The starting design was a nanobody set against a thioredoxin family protein from Peptococcus simiae. All structures and outcomes described here were computed, and none was measured in an assay.

Target: METVAFSEDYLEGTVLLFFAGEDCGLCNGMRMKTERVLADRDLRLMEVDLAAVPQLRGTFGVFSFPTLLLLQDGRELVRTAGFFDFGPLEKTLDALGL

Starting nanobody: QVQLVESGGGLVQAGGSLRLSCTASGRTSGINSMAWFRQAPGKEREFLATVNWNTGITYYMDSVKGRFTISRDKGKNTVYLQMDSLKPEDTAVYYCTATEIRRGIKTYWGQGTQVTVSS

Folding the sequences together gives this model.
């Protein structure tokens, strides 16, 4: 999973954003599970470094960790937080042909 | 493409209050959130608070929570920072930001406004 400090990255198309915080015991496990569950999909998976770009907490409304967001052309389609529920995510990805 | 103009800075005594304003102009339709940062001399820039432009939901750093209030007026393309119970350590240049989502994420910065809190 690529970690990025967003300032001018492109969100064109479909992207999955992973958000982790400091002192987040669940984050490493969910990061690894996300990569594993979605390994065979044609999908960009990116981790947002909120320490570098803290203003994005307001932009995406991310206030708990870990959080996973599916975006299409900047529009949120799916959100899951804590112990991730991949069911709605995979259903949406199937519907998009991804 | 988005210009930000801060106002409302100045000199205030400890315990006092000050309200900062920041107005966005240009291509503002893509703004998703606005935020306030500050930078004291010789220190790293510090994030203070942010507001989601559409929902109005706010987030504050612990250092200012309870003393500072961020708010927005969508009709005026303006974000505010109400600062109460000011302390000398609040002395800094305060910066407004706007974050746009279109094909990517871009954060625009104002030029800053000086706030000086005397003891």
């Amino acid at each position: 999973m690529e970690t990025v400090a967003f300032s001018e990255d492109y969100l064109e198309g479909t992207v999955l954003l992973f958000f982790a915080g400091e002192d987040c015991g669940l984050c490493n496990g969910m990061r690894m599970k996300t990569e594993r569950v979605l390994a065979d999909r044609d999908l960009r998976l990116m981790e947002v470094d909120l320490a570098a770009v803290p203003q994005l907490r307001g932009t995406f409304g991310v206030f708990s960790f870990p959080t996973l967001l599916l975006l299409q052309d900047g529009r949120e389609l799916v959100r899951t937080a804590g112990f991730f529920d991949f069911g709605p995510l995979e259903k949406t990805l199937d519907a998009l042909g991804l | 493409q988005v210009q930000l103009v801060e106002s409302g800075g100045g000199l205030v005594q400890a315990g006092g209050s000050l309200r900062l304003s920041c107005t966005a102009s240009g291509r503002t339709s893509g703004i998703n959130s606005m935020a306030w940062f500050r930078q004291a001399p010789g220190k790293e820039r510090e994030f203070l608070a942010t507001v989601n432009w559409n929902t109005g939901i706010t987030y504050y750093m612990d250092s200012v929570k309870g003393r500072f209030t961020i708010s927005r007026d969508k009709g005026k393309n303006t974000v505010y920072l109400q600062m109460d119970s000011l302390k000398p350590e609040d002395t800094a240049v305060y910066y407004c930001t706007a974050t746009e989502i279109r094909r990517g994420i871009k954060t625009y910065w104002g030029q800053g406004t000086q706030v000086t809190v005397s003891s």

Numbering runs sequentially along each chain rather than by an antibody scheme, and replacements always refer to the binder.

The nanobody gathered around the target helix spanning P54 to F60. Framework residues F37 and F47 met its first turn, while N32 and S33 in CDR1 and T50 and N52 in CDR2 lay along it. Binder I57 and Y59 rested on target F63, in the loop beyond. From CDR3, I101 and I105 packed against target F60 and its neighbors, and the backbone hydrogen-bonded to the target loop from E8 to E12. This design was the first lead.

In this binder, T50S+N52E+I101R was predicted to reduce binding greatly. The variant could not be placed reliably on the target. Originally, T50 packed against the helix, N52 hydrogen-bonded to its backbone, and I101 covered target T59, F60 and G74. New charges beside backbone carbonyls and a greasy patch could be costly, but no single replacement could be blamed.

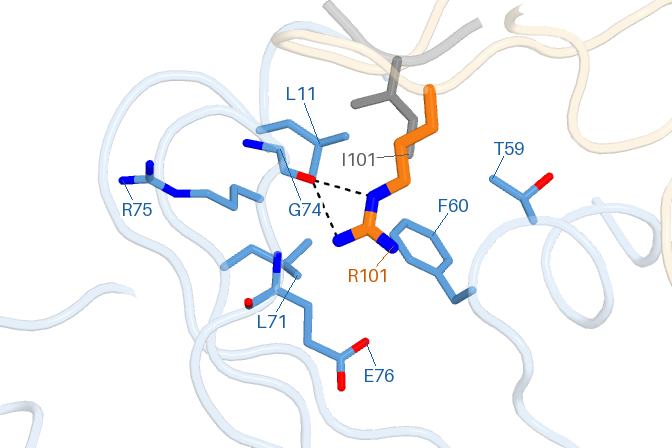
I101R near target T59, F60 and G74, with the old side chain gray, the new one orange and target residues blue. Dashes in these pictures mark polar contacts in a single prediction; only those that persist from model to model count as bonds in the text.

For S33G, the computed verdict was strongly stabilizing for binding. The CDR1 serine had packed on target G58 and T59 and hydrogen-bonded to T59, whereas glycine hardly reached either. Meanwhile, binder F47 and T50 gained packing on target Q55, and N52 on target G58. Removing the side chain probably let the helix settle closer, outweighing the lost hydrogen bonds. This variant became the current lead.

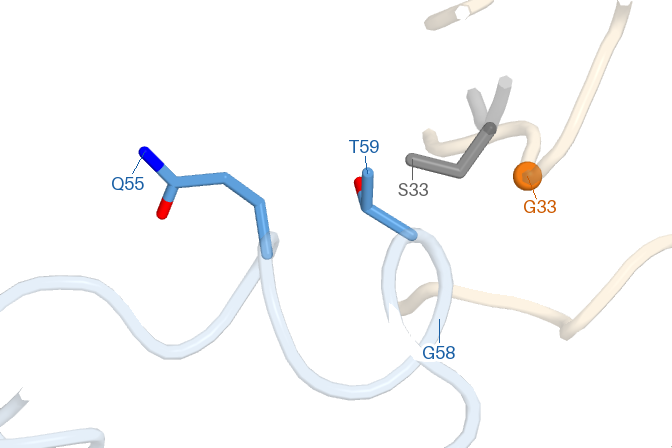
S33G beside target Q55, G58 and T59.

Taken on its own, G33Y appeared in the model to disfavor binding heavily. No dependable pose emerged. Glycine had only grazed target G58 and T59, and a tyrosine ring probably had no room against the helix. A position with few contacts is not necessarily an empty space to fill.

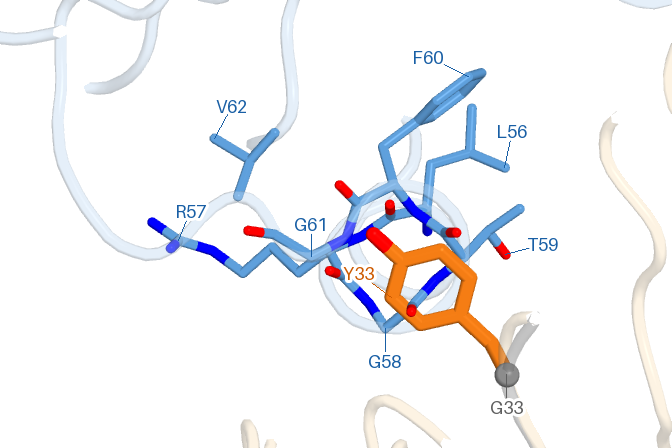
G33Y laid onto the earlier design's pose, with target G58, T59 and F60.

With I57E in place, the binder was predicted to hold the target more tightly. Both side chains at this CDR2 position packed on target F63. Elsewhere, binder T50 gained a hydrogen bond to the backbone of target Q55, and CDR3 traded contacts with target E8 and E12 for others with F6 and Y10. Glutamate may suit a partly exposed site, its methylenes touching the ring while its charge stays in water. The replacement joined S33G in the current lead.

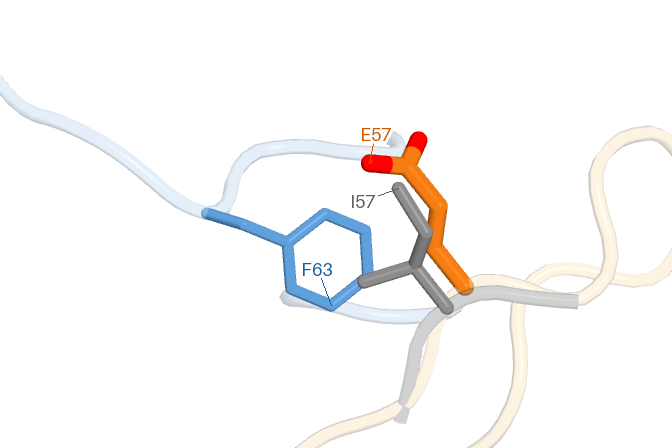
I57E next to target F63.

As a result of T99D, predicted affinity was neither gained nor lost. At the base of CDR3, aspartate packed on and hydrogen-bonded to target T59 just as threonine had. Either short polar side chain apparently served, and the lead was unchanged.

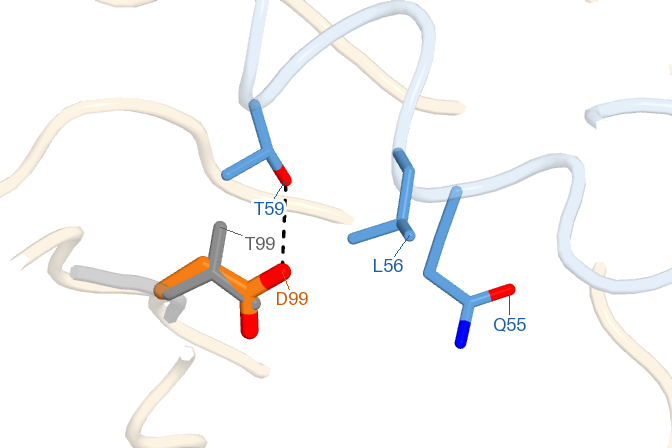
T99D with target Q55, L56 and T59.

W53F+T99D+I101L did not noticeably alter modelled binding. Neither aromatic at CDR2 position 53 made lasting contact, D99 kept the hydrogen bond to target T59, and leucine covered target T59, F60 and G74 as isoleucine had. These replacements preserved the local chemistry, but none was carried forward from this variant.

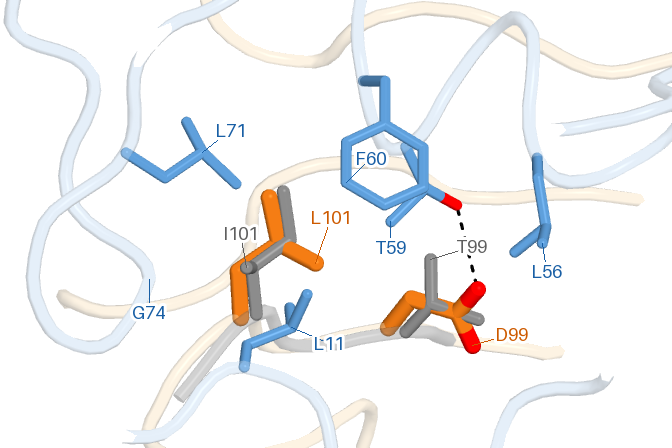
I101L and T99D near target T59, F60 and G74.

The prediction for T50Y was severely destabilizing, and the variant had no well-defined pose. Threonine had fitted against target Q55 and G58 while hydrogen-bonding to the Q55 backbone. Because glycine has no side chain, a binder can approach G58 very closely, and tyrosine was probably too large for that approach.

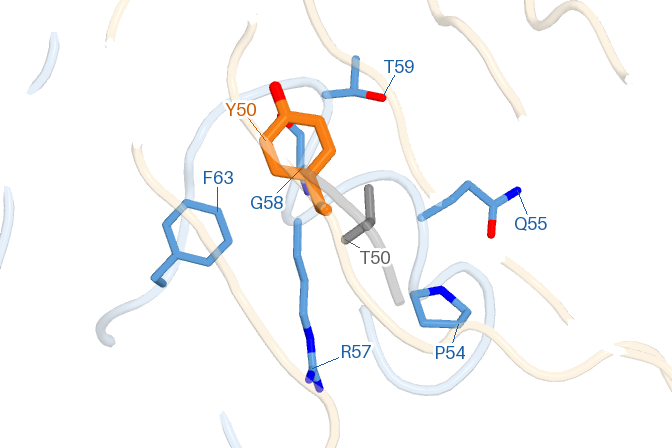
T50Y facing target Q55, R57 and G58.

Taken together, T58I+R102S+T107S appeared binding-neutral in the model, so the lead stayed. All three positions had been marginal. Isoleucine at 58 still only brushed target F63, and serine at 107 had no persistent partner. S102 gained a backbone hydrogen bond to target G74, with no evident net benefit.

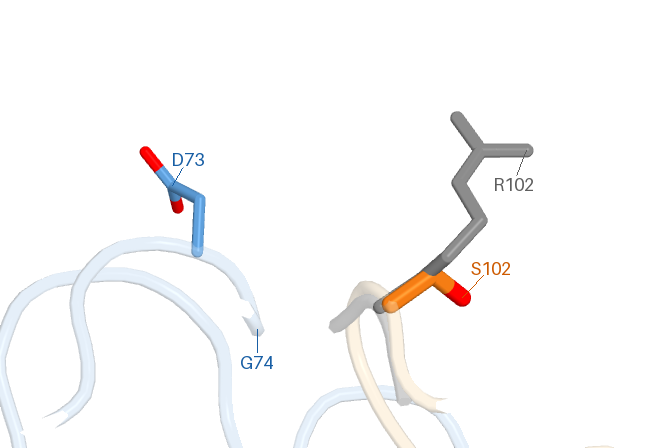
R102S beside target D73 and G74.

Carrying N52F+T58V+G104H, the binder was expected to bind far more loosely, and its position on the target became uncertain. N52 had hydrogen-bonded to the backbone of target G58 and packed on G58, G61 and F63, while binder G104 had made a backbone hydrogen bond with target E8. Phenylalanine cannot supply the amide's bond, and histidine might crowd the loop, though these effects were not separated from each other or from T58V.

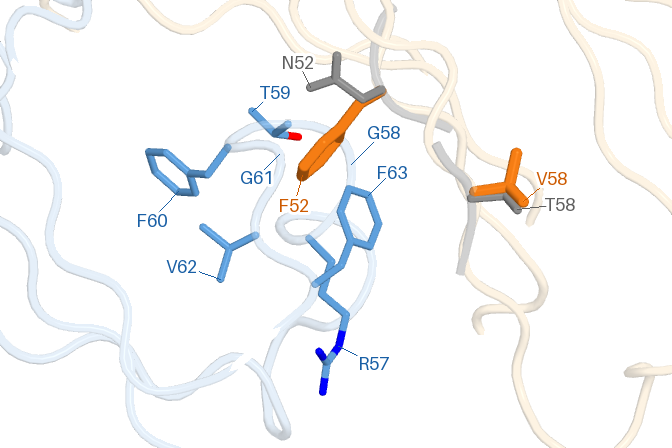
N52F and T58V laid onto the earlier design's pose, near target G58, G61 and F63.

As a result of E57V, predicted affinity was lost. Valine still packed on target F63, while binder R103 exchanged a backbone bond to target Y10 for a salt bridge with E12. The contacts did not explain the decline, but glutamate had now outperformed both branched hydrophobic residues here.

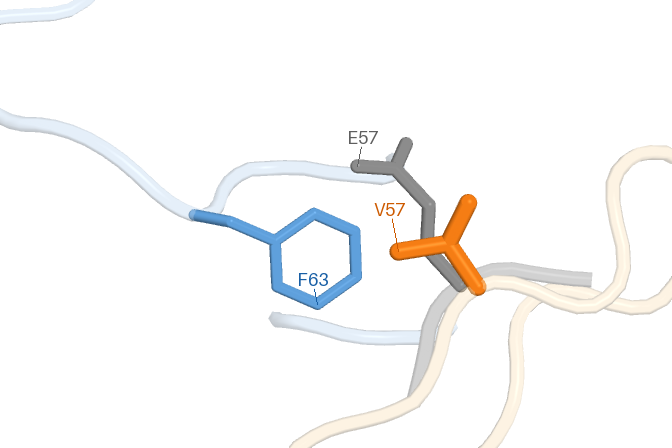
E57V next to target F63.

In this binder, I101M left computed binding about the same and was not kept. Methionine retained the packing on target T59, F60 and G74 and also reached L11. This patch seemed to accept medium-sized hydrophobic side chains of several shapes, without rewarding the extra reach.

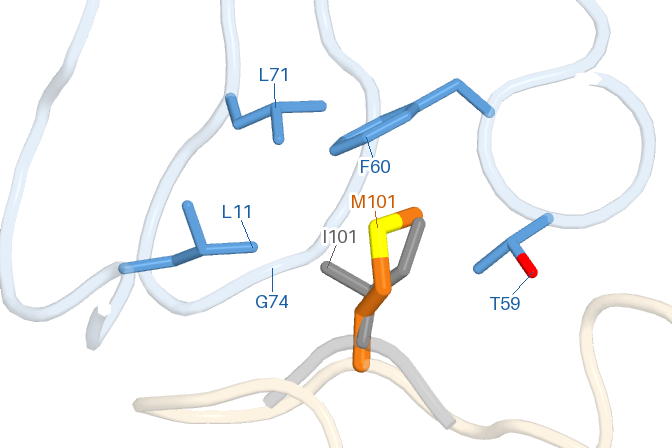
I101M among target L11, T59, F60 and G74.

For T50N+R102K+I105W, the predicted verdict was strongly destabilizing. No convincing complex was obtained. The variant altered both the close fit of T50 against the helix and the seat of I105 among target F6, L11 and F60. Either asparagine or the bulky tryptophan could have disrupted the fit. The conservative change at peripheral position 102 was a less likely cause.

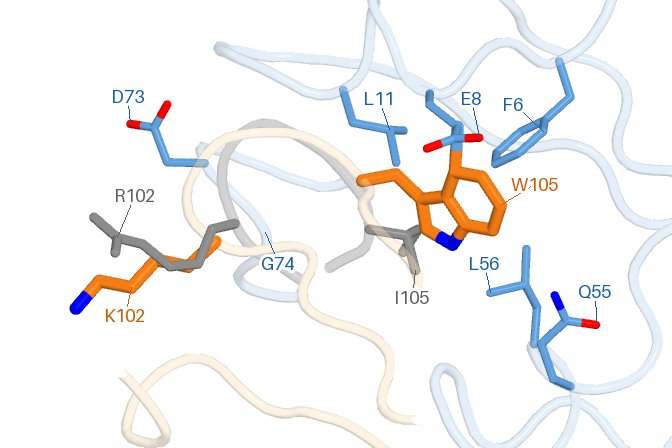
I105W and R102K with target F6, L11, D73 and G74.

By itself, T50S appeared to disfavor modelled binding sharply. Serine lost threonine's packing on target Q55 and G58, and its hydrogen bond went to the backbone of G58 instead of Q55. Binder N52 also lost its packing on target G61 and F63, and binder T99 its hydrogen bond to target T59. Threonine's methyl group probably helped seat the helix, so this site seemed sensitive to too little bulk as well as too much.

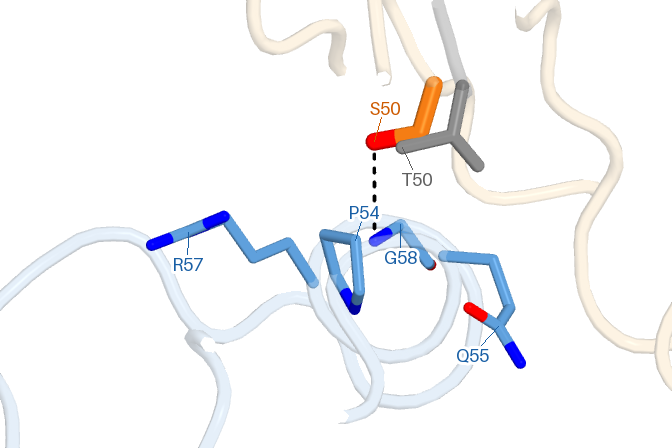
T50S facing target Q55 and G58.

With Y59F in CDR2, the binder was predicted to bind as before, and tyrosine was retained. Phenylalanine packed on the same target residues, R57 and F63, suggesting that the hydroxyl contributed little.

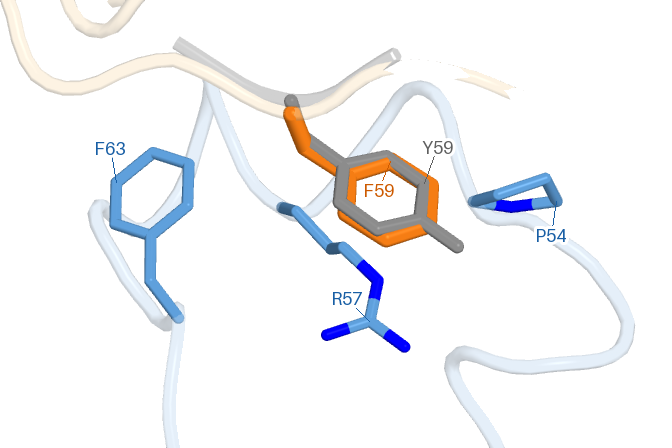
Y59F with target P54, R57 and F63.

As a result of T55F+T99D+R102G, predicted affinity was gained. Binder position 55 in CDR2 stayed clear of the target, D99 kept its hydrogen bond to target T59, and G102 remained marginal. Binder Y59 and M61 gained packing on target P54, and I105 regained a backbone bond to target E8, though CDR3 lost contacts with F6 and Y10. T99D alone had been neutral, so the gain presumably involved the other replacements, perhaps through loop shape. All three entered the current lead.

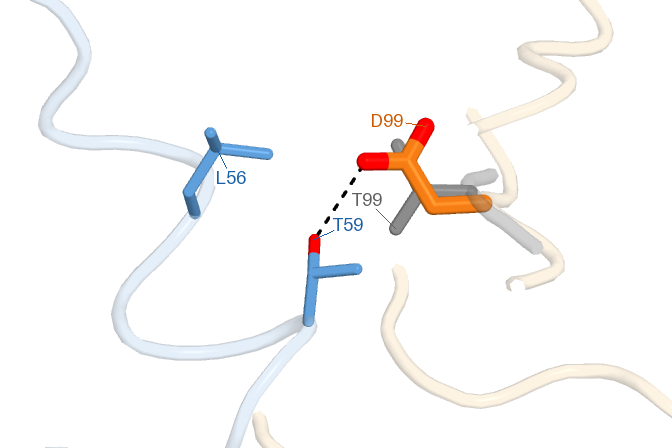
T99D beside target L56 and T59.

In this binder, Y59N was predicted to reduce binding. Asparagine still reached target R57 and F63, but both it and binder M61 lost contact with target P54. Since phenylalanine had been tolerated earlier, the broad aromatic surface was probably what mattered. A new salt bridge from binder R103 to target D9 evidently did not compensate.

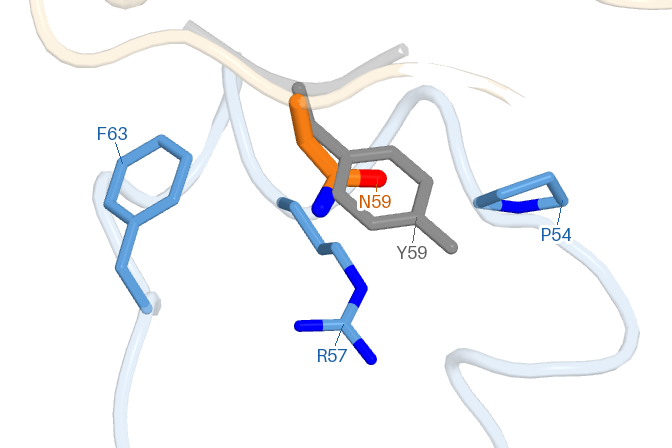
Y59N with target P54, R57 and F63.

The computed verdict on Y59G+R103K+I105Y was destabilizing. Glycine gave up the ring's packing on target P54, R57 and F63. Lysine kept a backbone bond to target E12 and touched D73, but lacked arginine's salt bridge. Tyrosine at 105 reached target F6 while losing L11 and F60. Any of these losses could have contributed.

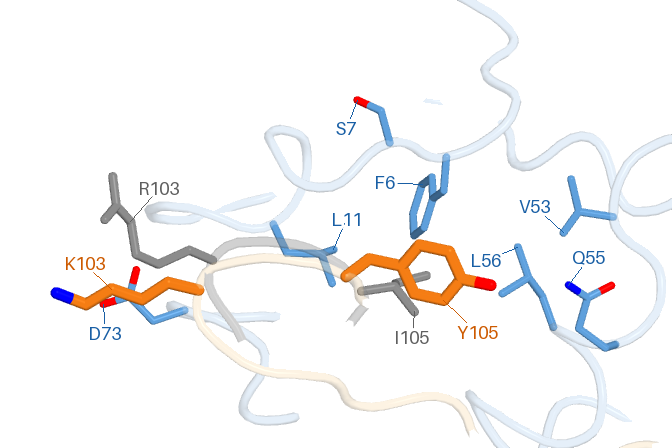
I105Y and R103K near target F6, L11, L56 and D73.

As a group, R103N+G104H+I105Y appeared to disfavor binding greatly in the model. Asparagine kept only the backbone bond to target E12, losing the salt bridge, the packing and the bond to L11. H104 scarcely engaged the target loop. Y105 packed on target F6, E8, L11 and L56 but again missed F60, hinting that a large ring sat differently from isoleucine. The individual effects remained unresolved.

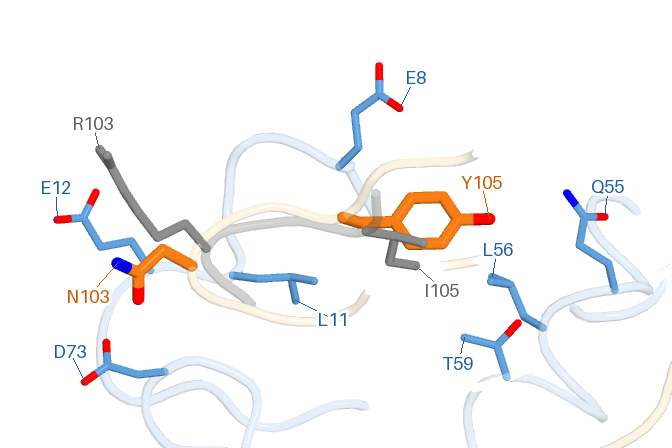
I105Y and R103N with target E8, L11, E12 and L56.

With G33F+D99G+G102S, the binder was expected to hold the target far more loosely, and no trustworthy pose was found. Phenylalanine probably crowded the helix at position 33, as tyrosine seemed to, while glycine at 99 removed the side chain that bonded to target T59. Serine at 102 had been tolerated in an earlier combination, making it the weakest suspect.

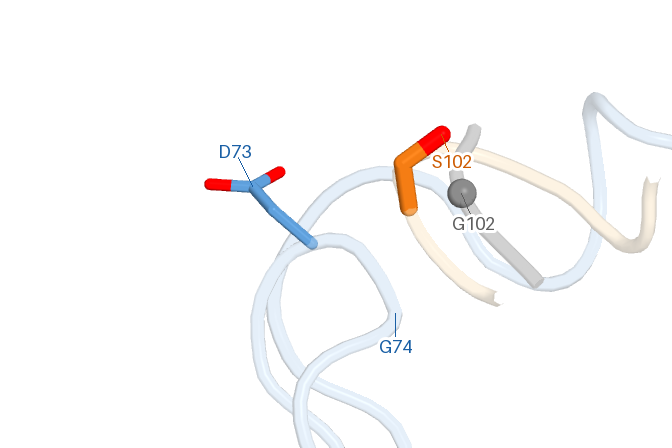
G102S beside target D73 and G74.

The best design overall carried S33G+T55F+I57E+T99D+R102G. It was predicted to bind far better than the starting nanobody, with a confidently modelled interface.

Final nanobody: QVQLVESGGGLVQAGGSLRLSCTASGRTSGINGMAWFRQAPGKEREFLATVNWNFGETYYMDSVKGRFTISRDKGKNTVYLQMDSLKPEDTAVYYCTADEIGRGIKTYWGQGTQVTVSS

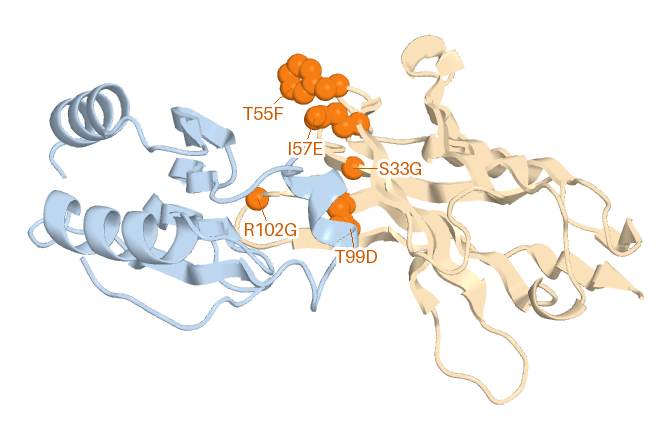
The final complex, with the target pale blue, the binder pale orange and side chains that differ from the start as orange spheres.

Against this target, the predictions favor a close fit around the helix from P54 to F60. Binder position 33 did best as glycine, and position 50 as threonine, which offers both a hydroxyl and a methyl. N52 bonded to the backbone of target G58, although its replacements were only tried in combinations. A short polar residue at 99, threonine or aspartate, served target T59. Near target R57 and F63, the predictions favor an aromatic ring at binder position 59 and glutamate at 57, with framework F37, F47 and M61 covering the helix's first turn.

In CDR3, isoleucine, leucine or methionine at 101 suited the patch around target F60. The best design also kept I105 against target L11, L56 and F60, and R103 paired with target E12, with backbone hydrogen bonds along that loop. The predictions argue against bulk at 33, a larger or smaller residue at 50, branched hydrophobics at 57 and loss of the ring at 59. On the weaker evidence of combined replacements, they also discourage large aromatics at 105, histidine at 104 and giving up R103.